Researcher: A tryptophan lies on a strand of this site, beside a patch of leucines. The target is a MaoC-like domain-containing protein from an unclassified Sphingomonas, and the design is a 63-residue minibinder.

Target sequence: MAALAGREIGRSDWIAIEQERIARFADATDDRSAIHLDRAVAQAAGFDDTFAQGFLTLSLLMRLQEGVVPEPEDMKSGFNYGLDRVRFLSPVMTGTRIRARFGLLALEEVRPGHWRRTLDVTIEAEGQDKPALSARWIGYYIV

Starting binder: RRPPFRLSAEEFRFLREFLEAIRRLERRAGGSSSSQRRAFARAVKQFEKFMERLQRKRARAAR

Co-folded model of the target and the binder:
């Protein structure tokens, strides 16, 4: 059986990861590896162009989930609980559009009014068969 | 940007129950006949259609 490829709850719109965002992420995180910022260096390393930091792609999940991942209307607060695993599967070249597909693996009331939600996440890059990222993402709601 | 995808308390509880039923079918399909594997696949497809209906309902309400 494909590992939980079913149970899709939705997919995001496409968003482009432009070089300006990559540069701002480098500034915010001190991840200034030249393969993300200097085309000549990236090309010498065997890539067509610069590409997004893997953690930038991961961090965009908060944006990509907007309006896709359901939340209870009576939620008082919600936060990231964690990730069971993350795999950075292929680079996202500068200017490439990405999209997330979300599957709902589990929804548990771990105590009264406290919900834990587990998502299967795949980030796709437009024009690529191999996904950019896969993750198991855990959220927490208090109602 | 899309509006928040909010579910009523009733819809949220139904979603939990639907997933629990699918997880039971998944366990049965893991070491079982082709008919149990087909039942699991059918339930997943029904779940996905259910989610699509909820998304359309919320999108219309947000306009």
């Amino acid at each position: 059986m494909a590992a939980l490829a079913g149970r899709e709850i939705g997919r995001s719109d496409w968003i482009a990861i432009e070089q300006e965002r990559i540069a701002r992420f480098a500034d915010a995180t001190d991840d200034r590896s030249a393969i993300h910022l200097d085309r000549a260096v990236a090309q010498a390393a065997g890539f067509d162009d610069t590409f997004a930091q893997g953690f930038l792609t991961l961090s965009l999940l908060m944006r990509l989930q907007e309006g896709v991942v359901p939340e209870p209307e009576d939620m008082k607060s919600g936060f990231n609980y964690g990730l069971d695993r993350v795999r950075f599967l292929s680079p996202v070249m500068t200017g490439t559009r990405i999209r997330a597909r979300f599957g709902l693996l589990a929804l548990e009331e771990v105590r009264p009014g406290h919900w834990r939600r587990t998502l299967d996440v795949t980030i796709e890059a437009e024009g690529q068969d191999k996904p950019a990222l896969s993750a198991r993402w855990i959220g927490y709601y208090i109602v | 940007r899309r509006p928040p995808f909010r579910l009523s308390a009733e819809e949220f509880r139904f979603l939990r129950e639907f997933l629990e039923a699918i997880r039971r079918l998944e366990r049965r399909a893991g070491g079982s006949s082709s008919s149990q594997r087909r039942a699991f696949a059918r339930a997943v497809k029904q779940f996905e259609k259910f989610m699509e209906r909820l998304q359309r309902k919320r999108a219309r309400a947000a306009r």

Modeller: The binder's opening loop follows a target loop, and its two helices rest mainly against target strands. Every structure and binding effect here comes from computation rather than measurement.

Researcher: In the binder's second helix, Arg37 grazes target Met1. Would Arg37Phe hurt binding?

Modeller: No, the prediction shows no real effect. The ring settles against Met1, but this peripheral contact seems to add little. The starting design remains the incumbent, our best so far.

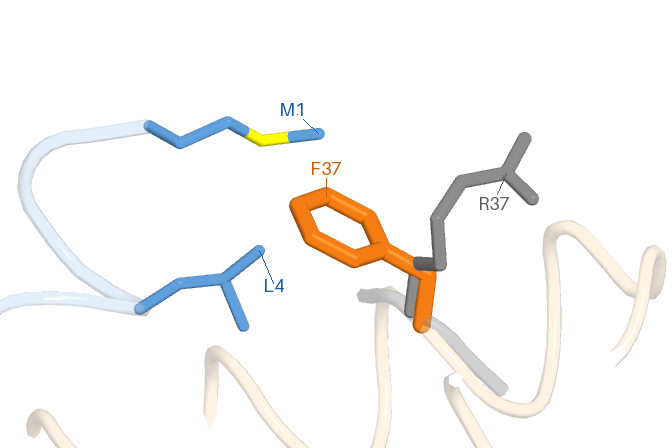
Arg37Phe near target Met1 and Leu4, with the old side chain gray, the new one orange and target residues blue. In every panel, a dashed line is a polar contact in that particular model; the discussion ignores those that don't recur across predictions.

Researcher: In the first helix, Ala9 skims target Glu73 and Asp74, Phe12 nestles among Pro72, Leu107, Trp115 and Tyr141, and Arg16 lies against Leu107 and Trp115. Is Ala9Asp with Phe12Ser and Arg16Lys worth pursuing?

Modeller: No, predicted binding is far worse, with no reliable bound arrangement. Serine probably leaves the ring's hydrophobic pocket empty, and aspartate may repel the acidic target loop, but their effects aren't separated.

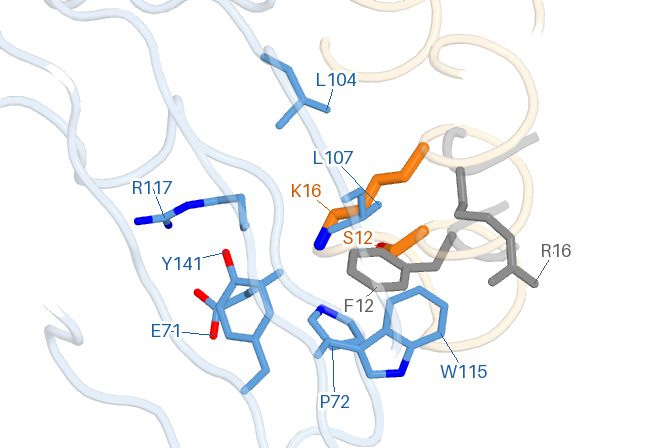
Phe12Ser and Arg16Lys laid onto the earlier pose, near target Pro72, Leu107, Trp115 and Tyr141.

Researcher: Phe5, in the binder's loop, covers target Gly67 through Pro70 and shares a backbone hydrogen bond with Glu71. Does Phe5Met retain less affinity than the incumbent?

Modeller: Yes, it is predicted to retain less. Those contacts persist, and binder Leu15 even reaches target Pro70, so contacts don't explain the loss. Flexible methionine may cost more to hold still.

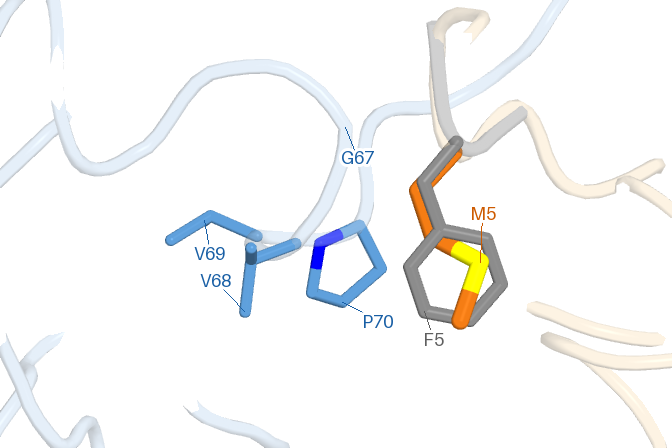
Phe5Met beside target Gly67 through Pro70.

Researcher: Would Phe5Leu, replacing that same ring, hurt binding?

Modeller: No, little change is expected. Leucine gives up target Gly67 and Val68 but keeps Val69, Pro70 and the backbone bond, while binder Leu15 again reaches Pro70. A branched hydrophobic side chain apparently suffices, though Phe5 stays.

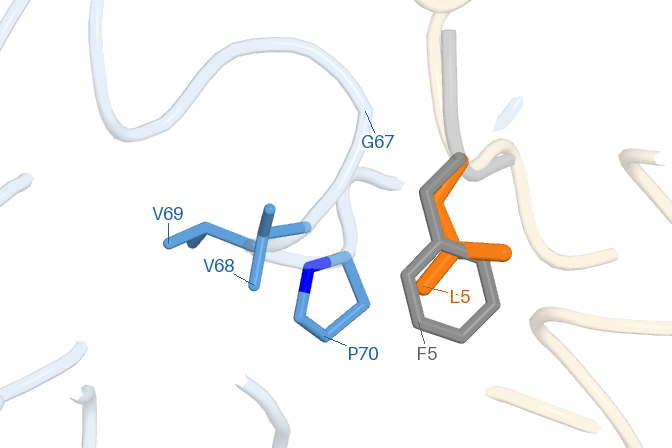
Phe5Leu beside target Gly67 through Pro70.

Researcher: Binder Arg2 forms a salt bridge with target Asp13, bonds to Arg11's backbone and touches Ser12, Gly67 and Val68. Binder Arg6 meets target Glu73, and Glu26 pairs with target Arg7. Is Arg2Met with Arg6Leu and Glu26Asp worth pursuing?

Modeller: No, modelled binding is worse. Leu6 still meets Glu73, but Met2 and Asp26 hardly reach the target. Losing both salt bridges is the likely cost, since methionine is uncharged and aspartate is shorter than glutamate.

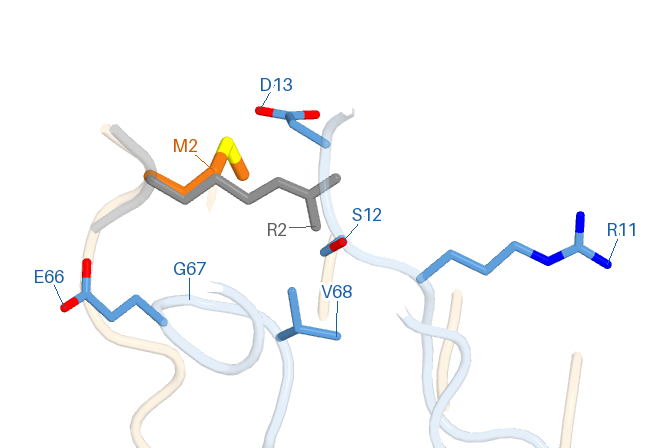
Arg2Met near target Arg11, Asp13 and Gly67.

Researcher: Met51, in the second helix, rests on target Ile9. Does Met51Trp retain less affinity?

Modeller: No, computed affinity is about the same. Tryptophan adds a bond to Ile9's backbone and reaches target Pro70, but binder Phe5 loses target Val68 and binder Phe47 loses target Leu104. The gains and losses may cancel.

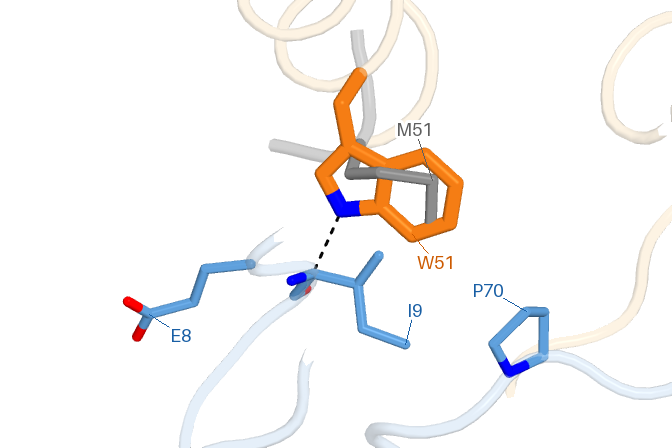
Met51Trp near target Glu8, Ile9 and Pro70.

Researcher: Leu19, in the first helix, leans on target Leu104. Would Leu19Val hurt binding?

Modeller: No, it is actually predicted to help, and this becomes the incumbent. Valine keeps Leu104 and adds target Ala106, while binder Arg23 gains Ala106 and a salt bridge to target Glu108. The shorter side chain may let the helix sit closer to the strand.

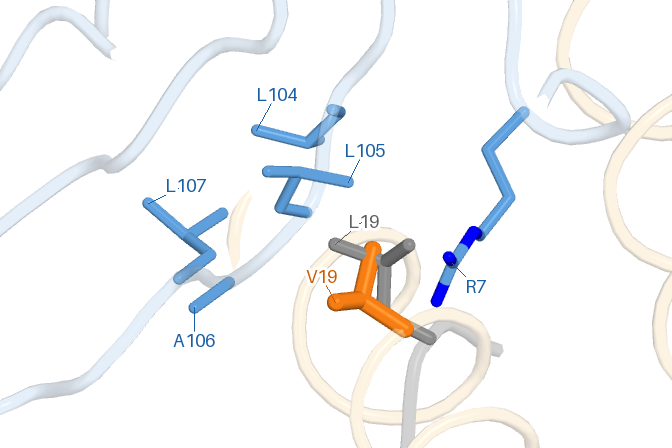
Leu19Val near target Leu104, Ala106 and Leu107.

Researcher: Binder Arg2 still has its network around target Asp13. Arg6 touches target Glu73 and now pairs with Glu71, while Leu15 sits on target Leu104 and Leu107. Is Arg2Leu with Arg6Leu and Leu15Ala worth pursuing?

Modeller: No, it is expected to bind worse. Leu2 keeps only target Gly67, Leu6 keeps Glu73, and Ala15 scarcely reaches Leu107. Lost charge pairing and thinner hydrophobic packing could both contribute.

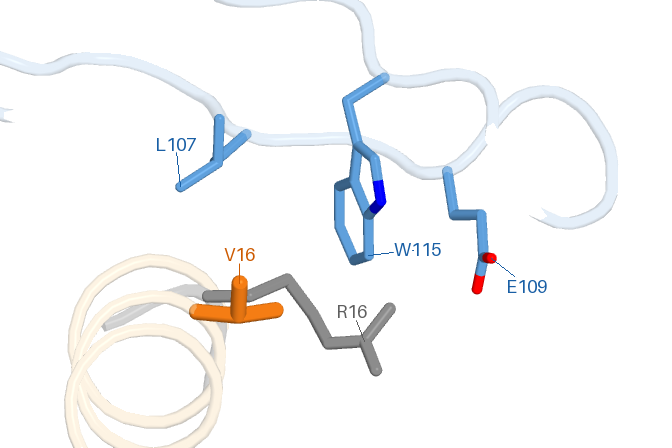
Arg2Leu near target Arg11, Asp13 and Gly67.

Researcher: Is that the order in which the trials come?

Modeller: No, and that caption is misplaced: one trial precedes the triple substitution just described, made on the same Val19 incumbent, and its close-up is the Arg16Val one above, with target Leu107, Glu109 and Trp115.

Researcher: That trial combines Arg16Val, Glu26Thr and Ala29Tyr. Arg16 lies on target Leu107 and Trp115, Glu26 pairs with target Arg7, and Ala29, in a loop, has no lasting contact. Does it retain less affinity?

Modeller: Yes, it is predicted to retain less. Val16 keeps both partners and Tyr29 finds none, but Thr26 only brushes Arg7. That lost salt bridge is a plausible cause, though it isn't isolated.

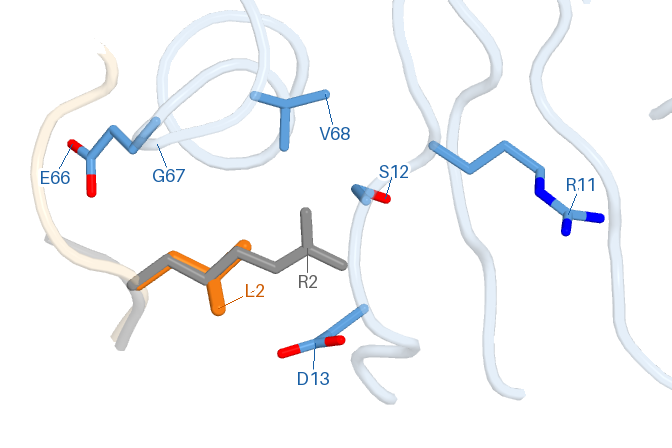
Arg2Leu near target Arg11, Asp13 and Gly67.

Researcher: Binder Arg13 touches target Trp115, Arg2 pairs with target Asp13, and Leu15 covers the target's leucines. Would Arg2Met with Arg13Lys and Leu15Phe hurt binding?

Modeller: Yes, it is predicted to hurt badly, leaving no dependable placement. Phenylalanine may crowd the leucine patch while methionine forfeits the salt bridge, but no single substitution can be blamed.

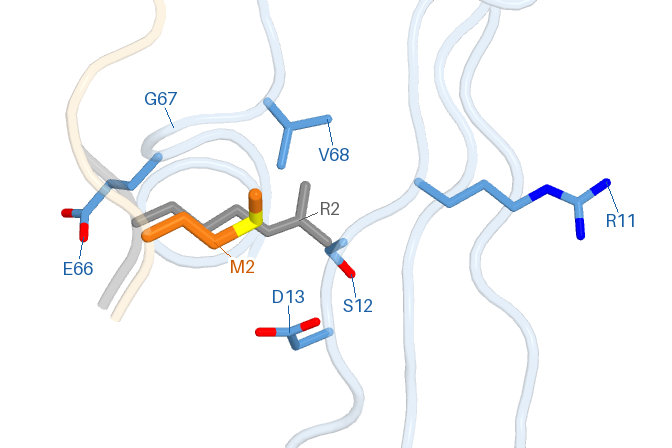
Arg2Met near target Arg11, Asp13 and Gly67.

Researcher: Leu7, in the binder's loop, rests on target Pro70 and makes backbone bonds with Glu71 and Glu73. Is Leu7Phe worth pursuing?

Modeller: No, modelled binding is far worse, and the complex becomes uncertain. The larger ring probably cannot fit without disturbing the backbone pairing.

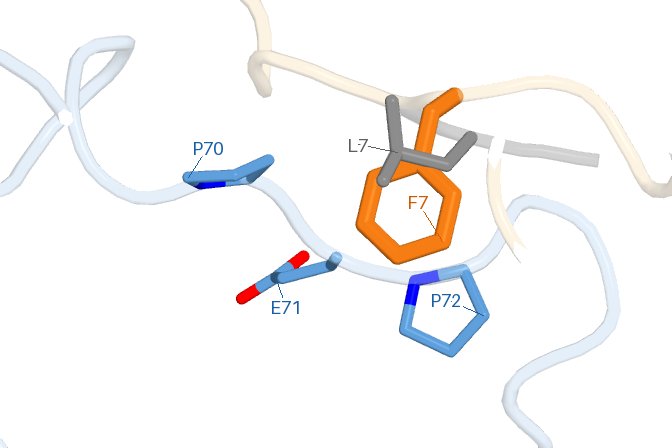
Leu7Phe near target Pro70, Glu71 and Pro72.

Researcher: Neighbouring Ser8 just brushes target Glu73. Does Ser8Thr retain less affinity?

Modeller: No, expected affinity is about the same. Threonine meets Glu73 more fully, but an extra methyl beside a charged residue probably offers little.

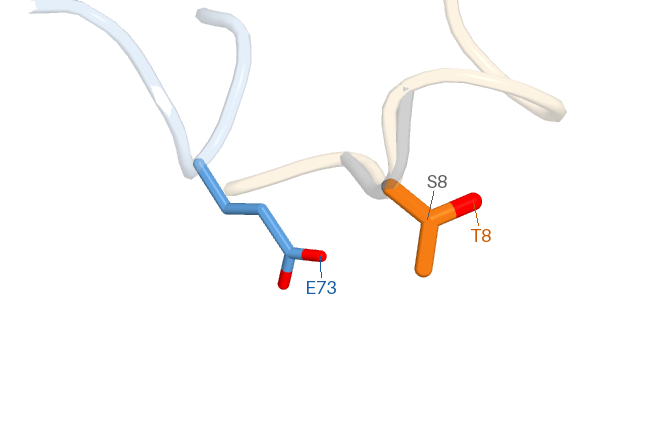
Ser8Thr beside target Glu73.

Researcher: Binder Glu20 grazes target Leu107 and Glu108, Arg23 touches target Ala106 and pairs with Glu108, and Glu48 now only skims target Gly6. Would Glu20Gln with Arg23Gln and Glu48Arg hurt binding?

Modeller: No, they are predicted to help, and all three join Val19 in the incumbent. Gln20 bonds to Leu107's backbone, Gln23 keeps Ala106 without the salt bridge, and Arg48 rests on Gly6. Binder Arg16 also pairs with target Glu109, and Val19 reaches Leu107. Removing a negative charge near the target's glutamates may help the helix settle, though credit belongs to the set.

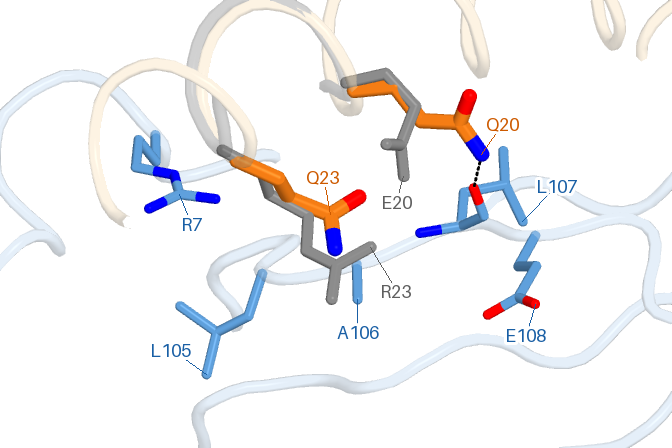
Arg23Gln and Glu20Gln near target Ala106, Leu107 and Glu108.

Researcher: Binder Ser8 brushes target Glu73, Arg13 touches target Trp115, and Gln55 bonds to target Ile9's backbone. Is Ser8Thr with Arg13Tyr and Gln55Asn worth pursuing?

Modeller: No, computed binding is worse. Thr8 and Tyr13 contact the same partners, but Asn55 loses its bond, probably because it is too short. Binder Arg16 also loses target Glu109, and binder Arg58 its packing against target Gly67, so the cause may be shared.

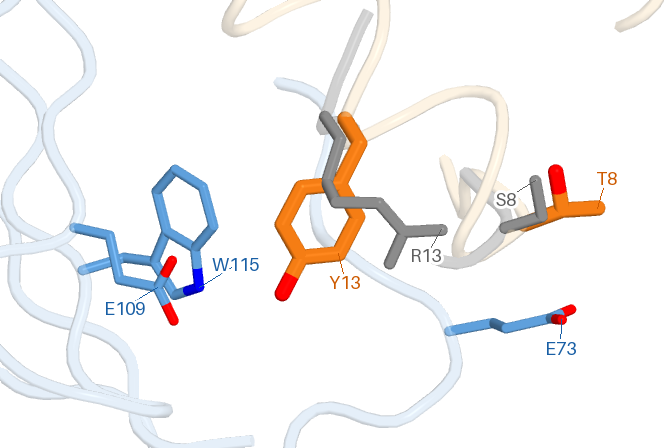
Arg13Tyr and Ser8Thr near target Glu73, Glu109 and Trp115.

Researcher: Binder Val19 contacts target Leu104, Ala106 and Leu107, Gln23 touches Ala106, and Arg58 bonds to target Gly67's backbone. Does Val19Lys with Gln23Arg and Arg58Gln retain less affinity?

Modeller: Yes, far less is predicted. Lys19 bonds to Leu104's backbone but brings its charge near target Arg7. Arg23 regains target Glu108, while Gln58 disengages and binder Gln20 loses its backbone partner. Repulsion and a charge in the hydrophobic patch likely contribute.

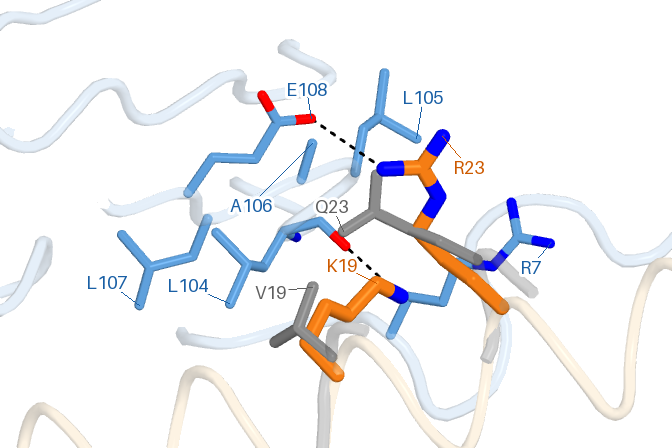
Val19Lys and Gln23Arg near target Arg7, Leu104 and Glu108.

Researcher: Val44, in the second helix, lies against target Gly6. Would Val44Asn hurt binding?

Modeller: Yes, it is predicted to hurt. Asparagine still meets Gly6, but binder Val19 loses target Leu107 and Gln55 loses its bond to target Ile9. A polar side chain here may shift how both helices sit.

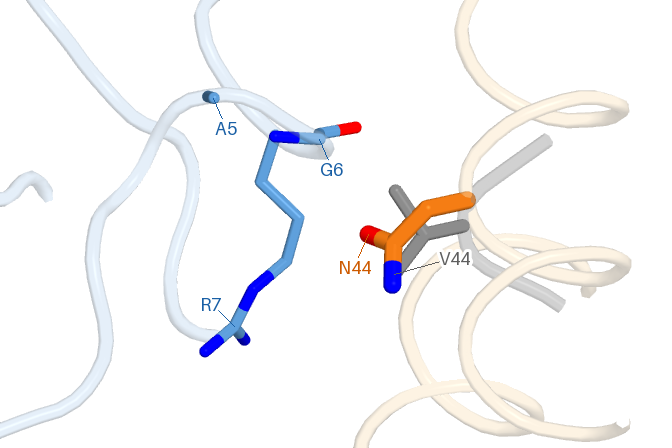
Val44Asn near target Ala5, Gly6 and Arg7.

Researcher: Ser35, earlier in that helix, has no lasting target contact. Is Ser35Gly worth pursuing?

Modeller: Not for binding, which is essentially unchanged in the prediction, presumably because the position lies outside the interface.

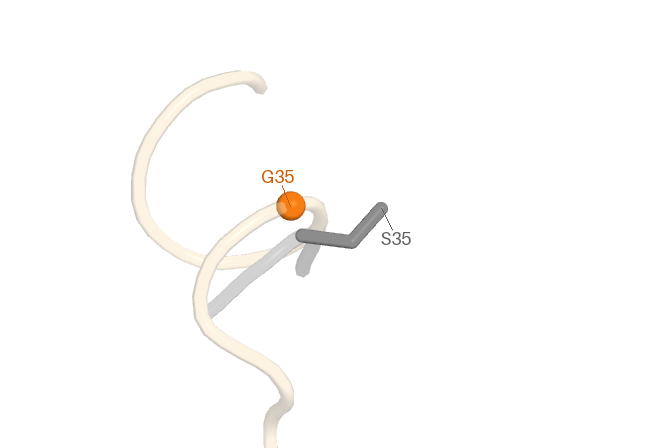
Ser35Gly, with no target residue close enough to draw.

Researcher: Does Arg13Tyr alone, replacing the arginine against target Trp115, retain less affinity?

Modeller: No, modelled affinity is about the same, so Arg13 stays. Tyrosine keeps Trp115 and adds a hydrogen bond to target Glu109 without evident benefit. Since Ser8Thr is also neutral alone, albeit on an earlier incumbent, Gln55Asn is the likeliest liability in their combined trial.

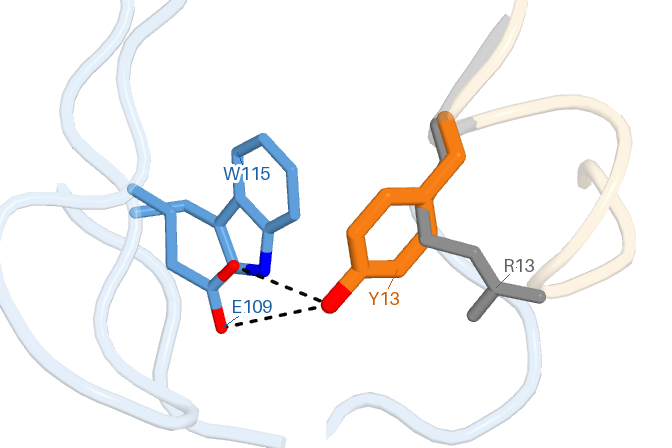
Arg13Tyr near target Glu109 and Trp115.

Researcher: Which design comes out best?

Modeller: The one carrying Leu19Val, Glu20Gln, Arg23Gln and Glu48Arg. It is predicted to bind far better than the start, with a confidently modelled interface.

Final binder: RRPPFRLSAEEFRFLREFVQAIQRLERRAGGSSSSQRRAFARAVKQFRKFMERLQRKRARAAR

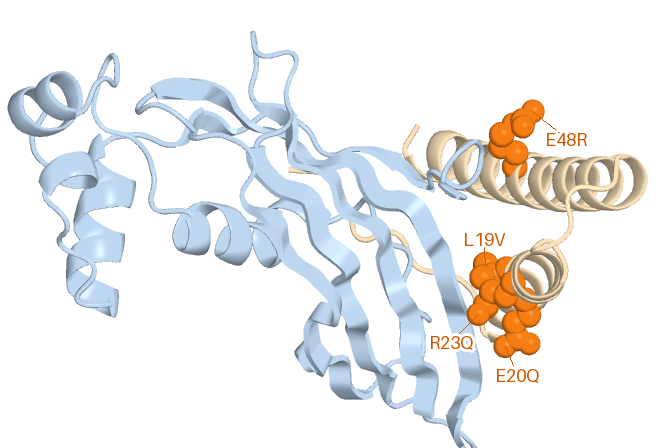
The final complex, with the target pale blue, the binder pale orange and side chains that differ from the start as orange spheres.

Researcher: What does this target want from a binder?

Modeller: The predictions favor a loop that pairs its backbone with target Glu71 and Glu73, with leucine at binder position 7 and phenylalanine or leucine at 5. On the helices, they favor compact valines at 19 and 44.

Combined substitutions give less certain support to binder Phe12 beside target Trp115, Leu15 on the leucine patch, and salt bridges from Arg2 and Glu26 to target Asp13 and Arg7. The same goes for binder Gln20, Gln55 and Arg58 reaching the target backbone, with Gln23 and Arg48 accompanying Gln20.

They disfavor an aromatic ring at binder position 7, methionine at 5 and asparagine at 44, and probably positive charge at 19 or shortened side chains at 12, 26 and 55. Extra contacts alone, as at 8, 13 and 37, bring no predicted gain.